# Designing a nanobody against a NifB/NifX family protein

The surface this nanobody covers combines strand residues, neighboring loops and the ends of helices on a NifB/NifX family molybdenum-iron cluster-binding protein from Gudongella oleilytica. All structures and binding effects described here come from modeling, and none has been checked by experiment.

Target sequence, possibly a single domain: MRIGIPAEVKDINGPVSNNFGRTQYYFIYDDSNENYEFISNDAANSQGGAGVKAAQLVVDSKAEIVITPQLGENAAAVLNAANVQIYKCEDGTLMENIKLLKDGRLTLLSSIHKGYHGH

Starting nanobody: DVQLVESGGGLVQPGGSLRLSCAASGDIKRFPKLGWYRQAPGKQRELVATILGNGNTKYADSVKGRFTISRDNAKNTVYLQMNSLRPEDTAVYYCNAQRPRLSGSGADYWGQGTLVTVSS

Predicted complex (target, then binder):
Amino acid sequence: MRIGIPAEVKDINGPVSNNFGRTQYYFIYDDSNENYEFISNDAANSQGGAGVKAAQLVVDSKAEIVITPQLGENAAAVLNAANVQIYKCEDGTLMENIKLLKDGRLTLLSSIHKGYHGH
Amino acid sequence: DVQLVESGGGLVQPGGSLRLSCAASGDIKRFPKLGWYRQAPGKQRELVATILGNGNTKYADSVKGRFTISRDNAKNTVYLQMNSLRPEDTAVYYCNAQRPRLSGSGADYWGQGTLVTVSS
Repeated sequence: MRIGIPAEVKDINGPVSNNFGRTQYYFIYDDSNENYEFISNDAANSQGGAGVKAAQLVVDSKAEIVITPQLGENAAAVLNAANVQIYKCEDGTLMENIKLLKDGRLTLLSSIHKGYHGH
Repeated sequence: DVQLVESGGGLVQPGGSLRLSCAASGDIKRFPKLGWYRQAPGKQRELVATILGNGNTKYADSVKGRFTISRDNAKNTVYLQMNSLRPEDTAVYYCNAQRPRLSGSGADYWGQGTLVTVSS
């Protein structure tokens, strides 16, 4: 499975970005071979629709799981339509969150969108 | 670890209804997929229904339109509403909680089952 996490810097020991739609990069980790890449987020400076564009970029990178601190309704709609599993990140690095996920320590981000607005 | 305990099974006449509950001892938001399986005497365990974290559901063809899976995250409970029951629905029903399919992930969690008997 491939896992996508918003990141501001290209460092596997760096923090998770708080802004899914306008983060600079997505950390894409491939659990099957433990390879990874950082992809640039072309939507980071978009005038509008950043959440949709960013979510589509993550889907197009073949991510099946997303770990994020928060997620806007529009980005969530795109990820949910692709059946991407959405987990709430914990404090820590990109790789610490991968370990927490594999250990079963993360929980799915709430499916209630009315109180959740990320941009 | 999480324990799953099913309840609500029993004897019911054909055409009747039952509602099964699966109470989890932990947070069911840990699991991307929750489900109900059943095993009739002398048969293999088969999928009945699944529900994803996003709310999407899937049903076996034999139960589609008659059964409804749901979840209540606040109560850590999964439900199976069974309507228009038939004798062939007679089985032990098991709750299942699936972990993400990652290297180093543990096995799925299963309940001990609840018996449903549909008979005149």

Residues are numbered sequentially along each chain, without an antibody numbering scheme. Changes are always in the binder, whose binding loops are CDR1, CDR2 and CDR3. Each variant is built from and compared with the reference, the leading design at that point, which is initially the starting nanobody.

1. With R30Y in CDR1 and R99V and P100L in CDR3, the variant is predicted to bind far more weakly and is dropped. In the reference, binder R30 and R99 hydrogen-bond to the backbone of target G104 and D103, respectively, while P100 makes only glancing contact. The variant cannot be placed reliably. Losing both arginines may matter, but the three changes cannot be separated.

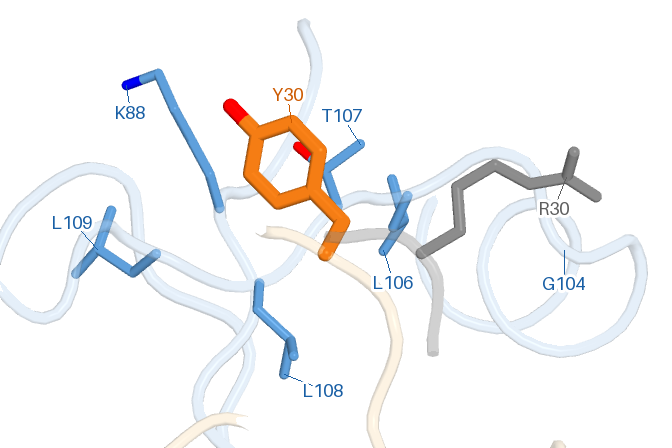
R30Y laid onto the reference pose near target G104, T107 and L108, with the old side chain gray, the new one orange and target residues blue. The close-ups each come from a single predicted structure, whose polar contacts are dashed; only those that persist from model to model count as bonds in the text.

2. P32H in CDR1 and L102Y in CDR3 make predicted affinity fall, so the reference stays. The histidine keeps the proline's contact with target Q85 and adds Y87. The tyrosine touches only target K102, whereas leucine also reached M1, D31 and L101. The pose shifts, forming contacts around target N83, Q85 and Y87 but breaking side-chain hydrogen bonds from binder S103. Tyrosine may fit the leucine's site poorly.

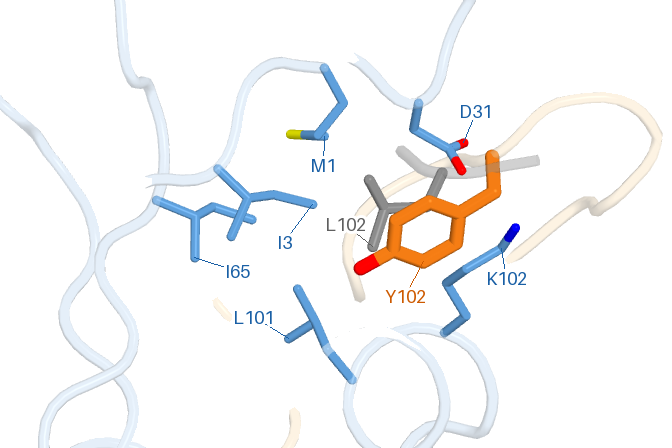
L102Y among target M1, D31, L101 and K102.

3. Pairing P32F with S103R in CDR3 gives stronger predicted binding, and this variant becomes the reference. Phenylalanine extends the proline's contact with target Q85 to the nonpolar M1 and I65. Arginine gives up the serine's side-chain hydrogen bonds to target D31 and K102, but bonds to both through its backbone, reaches the S32 backbone and forms a salt bridge with E34. CDR2 also gains contacts with target N83 and Q85. Added nonpolar burial and charge pairing could both contribute.

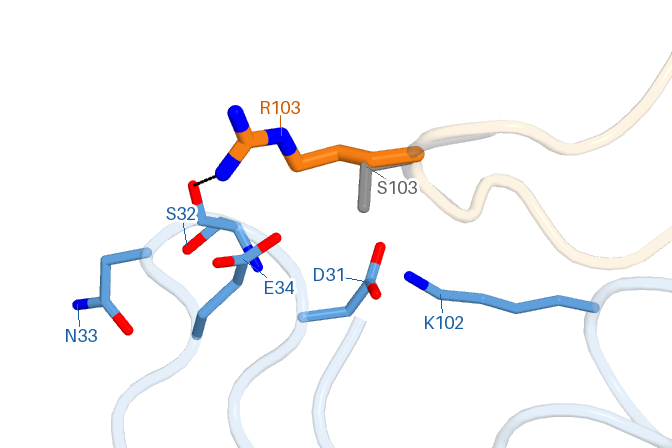
S103R beside target D31, S32, E34 and K102.

4. The CDR3 changes L102F and R103K are predicted to weaken binding and are not kept. Phenylalanine touches the same target residues as leucine. Lysine, although still positive, loses the salt bridge to target E34 and retains only a backbone hydrogen bond to D31. Binder S105 also releases target K102, and new CDR1 and CDR3 contacts with target Y87 do not compensate. The contacts point toward the lysine, though neither change is isolated.

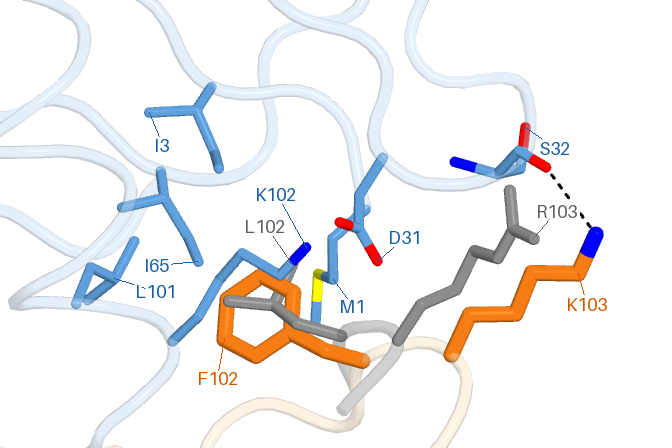
L102F and R103K near target M1, I3, D31, L101 and K102.

5. For D27S with F31W, both in CDR1, predicted affinity falls sharply, leaving the reference in place. Binder D27 only brushes target T107, and binder F31 grazes Y87 and L108. No dependable pose emerges for the variant, and such faint contacts do not explain why. These residues might support the loop's shape.

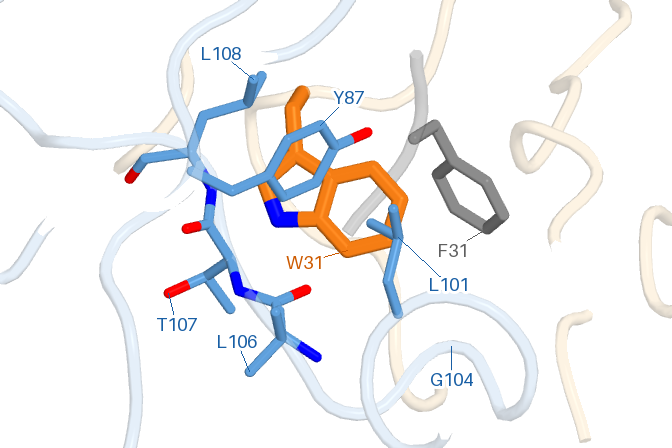
F31W laid onto the reference pose near target Y87, L101 and L108.

6. L102Q alone is predicted to bind much more weakly and is discarded. The leucine rests against target M1, I3, D31, L101 and K102, and the glutamine variant has no reliable pose. A polar amide is costly to bury without hydrogen-bond partners, so this site probably needs a hydrophobic side chain.

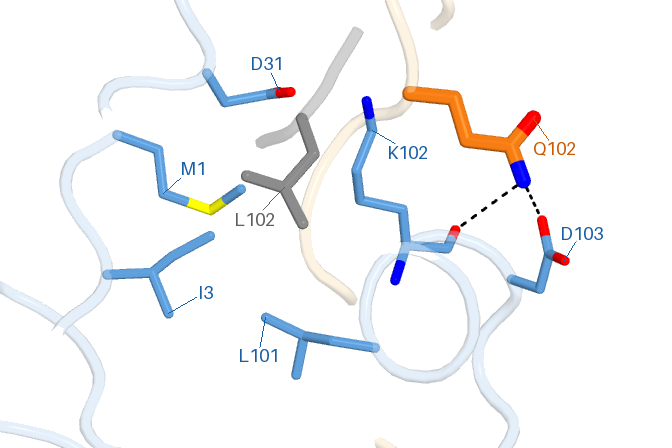
L102Q among target M1, I3, D31, L101 and K102.

7. With L52F in CDR2, predicted affinity rises, and the change is carried forward. Both side chains lie against target N83 and Q85, but a flat ring may cover these amides better. Nearby, binder N54 trades its hydrogen bond to the target N80 backbone for a backbone hydrogen bond and close contact with Q85. That adjustment may be part of the benefit.

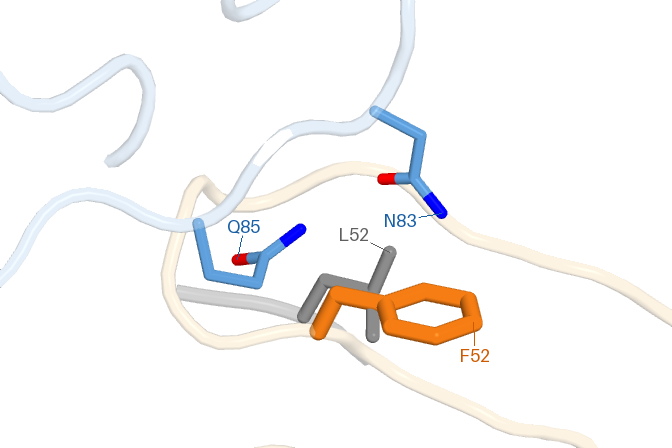
L52F beside target N83 and Q85.

8. F32H in CDR1, together with R101I and R103Y in CDR3, makes predicted binding far weaker, and all three are set aside. In the reference, binder F32 covers target M1, I65 and Q85 while its backbone bonds to Y87. Binder R103 pairs with target E34, and R101 hardly engages. The variant has no trustworthy placement, plausibly because it makes a nonpolar contact more polar while also removing a salt bridge.

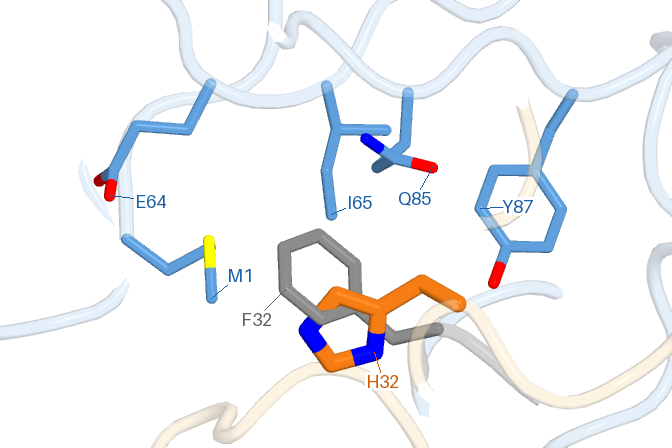
F32H near target M1, I65, Q85 and Y87.

9. F32Y leaves predicted affinity essentially unchanged, so the reference keeps phenylalanine. Tyrosine preserves the contacts with target M1, I65 and Q85 and the backbone hydrogen bond to Y87, although binder L102 loses touch with target M1. The added hydroxyl seems to be tolerated without finding a useful partner.

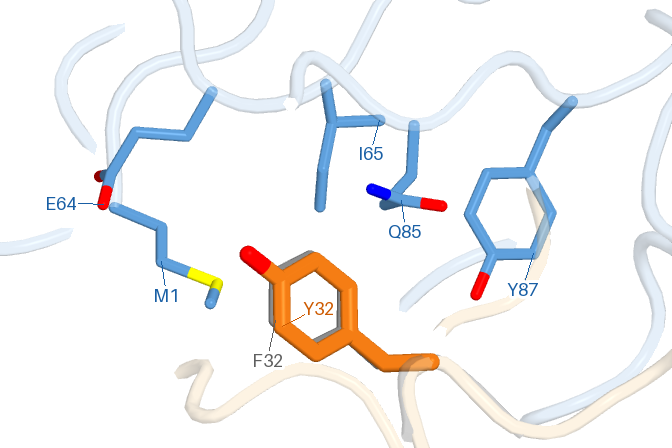
F32Y near target M1, I65, Q85 and Y87.

10. A variant carrying N54Q and N56H in CDR2 and S105D in CDR3 is predicted to bind far more weakly and goes no further. Both asparagines hydrogen-bond to target N83, with binder N54 also bonding to Q85 and N56 to the N80 backbone. Binder S105 bonds to the target K102 backbone. Modeling finds no convincing pose afterward. Hydrogen bonds depend on reach and angle, so polar replacements may fail to reproduce them, but no single change can be blamed.

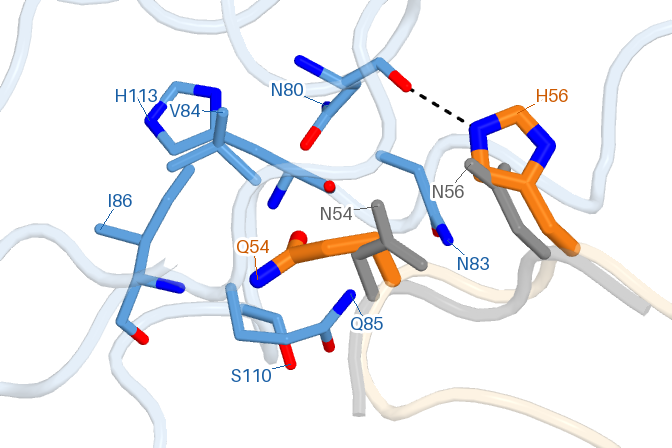
N54Q and N56H near target N80, N83 and Q85.

11. Predicted affinity falls steeply with F32T, which is not retained. The backbone hydrogen bond to target Y87 survives, but the side-chain contacts with M1, I65 and Q85 disappear. Binder N54 also leaves target Q85 and returns to N80. Threonine appears too short to cover the patch, and the backbone bond cannot make up for that.

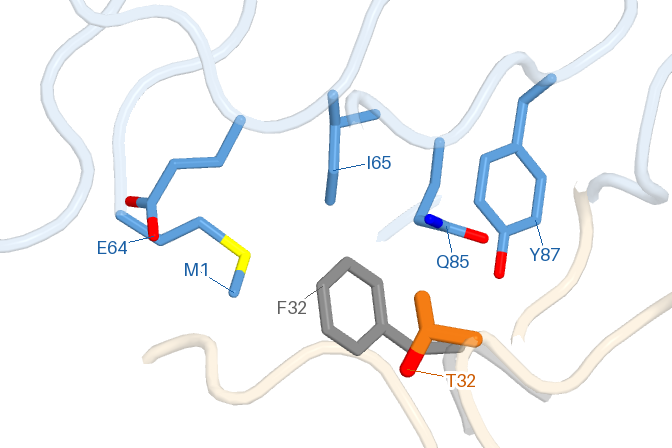
F32T near target M1, I65, Q85 and Y87.

12. Combining K29R in CDR1 with Q98E and R99L in CDR3 yields a variant predicted to bind more tightly, which takes over as the reference. Binder R29, like the lysine, lies against target T107 and pairs backbone to backbone with L108. Binder position 98 has no lasting target contact either way, and L99 gives up the arginine's hydrogen bond to target D103, merely skimming G104. Binder R103 and S105 settle against target S32 and K102, respectively. The changed residues' own contacts do not explain the gain, which may come indirectly through CDR3.

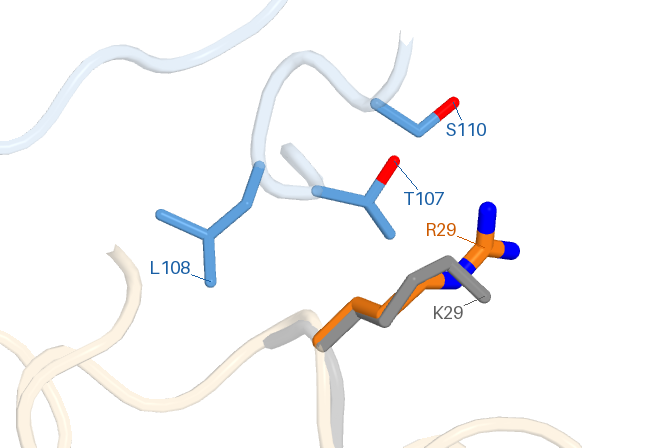
K29R beside target T107, L108 and S110.

13. D27T, G53M and P100A, one in each binding loop, lower predicted affinity greatly and are rejected. Binder D27 is peripheral, but the G53 backbone bonds to target Q85, and P100 now nestles against target I65, Y87 and L101. The variant's position is unresolved. Glycine and proline both strongly influence backbone shape, so either replacement could disturb a loop.

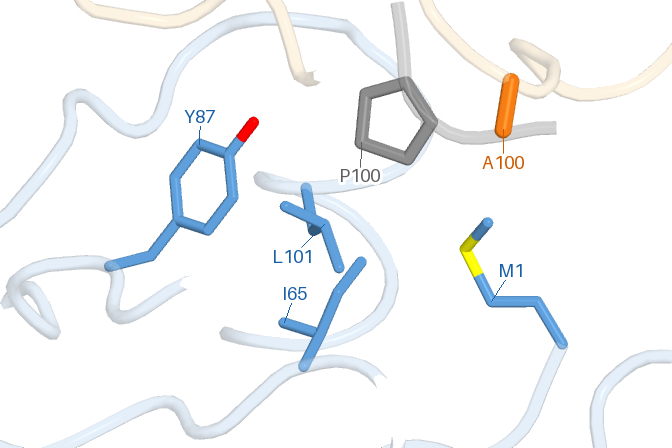
P100A laid onto the reference pose near target I65, Y87 and L101.

14. On its own, G53D makes predicted binding much weaker, and the glycine stays. Its backbone hydrogen-bonds to target Q85, whereas the aspartate variant finds no credible pose. Methionine here also belonged to a much weaker prediction, which suggests limited room for a side chain or a backbone shape that favors glycine.

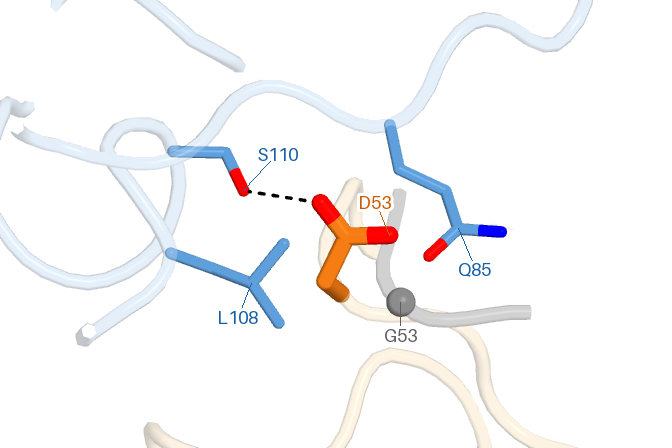
G53D near target Q85, L108 and S110.

15. The F32N variant is predicted to bind far more weakly, so the reference holds. Asparagine still touches target Q85 and keeps the backbone bond to Y87, but it abandons M1 and I65. Binder N54 also loses its close packing with target Q85. As with threonine, a small polar side chain seems unable to replace the ring's nonpolar surface.

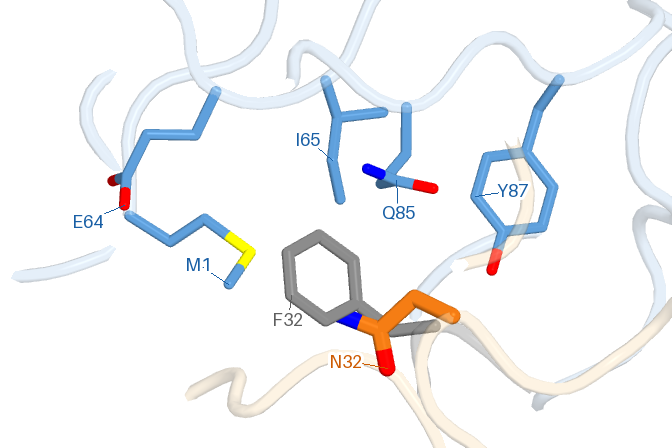
F32N near target M1, I65, Q85 and Y87.

16. With R29L, predicted binding is about the same, and arginine is retained. Leucine keeps the contact with target T107 and the backbone pairing with L108, adding contacts with L108 and S110. Elsewhere, binder R103 loses its salt bridge to target E34. These effects may offset each other, while the backbone pairing persists with lysine, arginine or leucine.

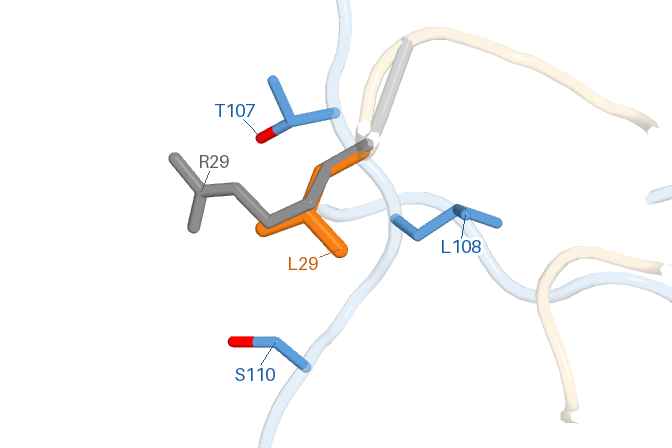
R29L beside target T107, L108 and S110.

17. F32L with R103S is predicted to bind more weakly and is not adopted. Leucine keeps target I65, Q85 and the Y87 backbone bond but misses M1. Serine restores its original hydrogen bonds to target D31 and K102 but cannot form the E34 salt bridge, and binder S105 slips away from target K102. Either shorter side chain could account for the decline.

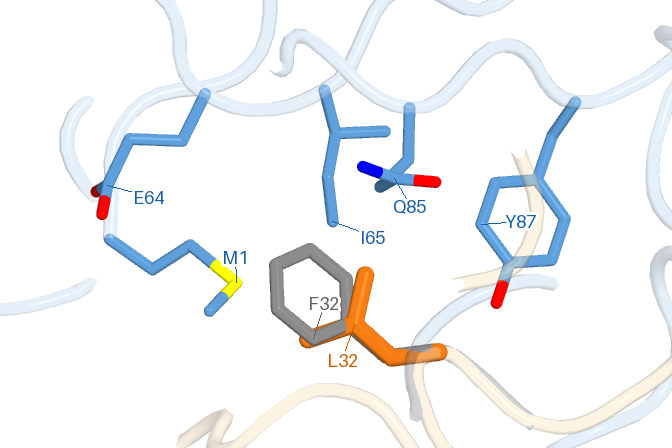
F32L near target M1, I65, Q85 and Y87.

The best design overall is variant 12, which carries K29R, P32F, L52F, Q98E, R99L and S103R. It is predicted to bind far more tightly than the starting nanobody, although confidence in its modeled interface is only moderate.

Final sequence: DVQLVESGGGLVQPGGSLRLSCAASGDIRRFFKLGWYRQAPGKQRELVATIFGNGNTKYADSVKGRFTISRDNAKNTVYLQMNSLRPEDTAVYYCNAELPRLRGSGADYWGQGTLVTVSS

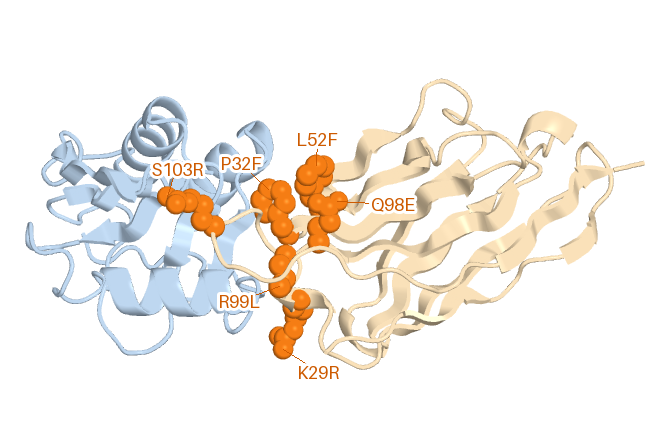
The whole final complex, with the target pale blue, the binder pale orange and side chains that differ from the start as orange spheres.

The predictions favor an aromatic side chain, phenylalanine or tyrosine, at binder position 32 to cover target M1, I65 and Q85. They also favor leucine at binder 102, against target M1 and L101, and phenylalanine at 52, over target N83 and Q85. Glycine suits binder 53, whose backbone bonds to target Q85, while position 29 accepts varied side chains as its backbone pairs with target L108.

With less certainty, because these positions only change in combination, they favor binder R103 near target D31 and E34, P100 against target I65, Y87 and L101, and the hydrogen bonds made by binder R30, N54 and N56. The clearest things to avoid, by these predictions, are small polar residues at binder 32, a polar residue such as glutamine at 102, and replacing the glycine at 53.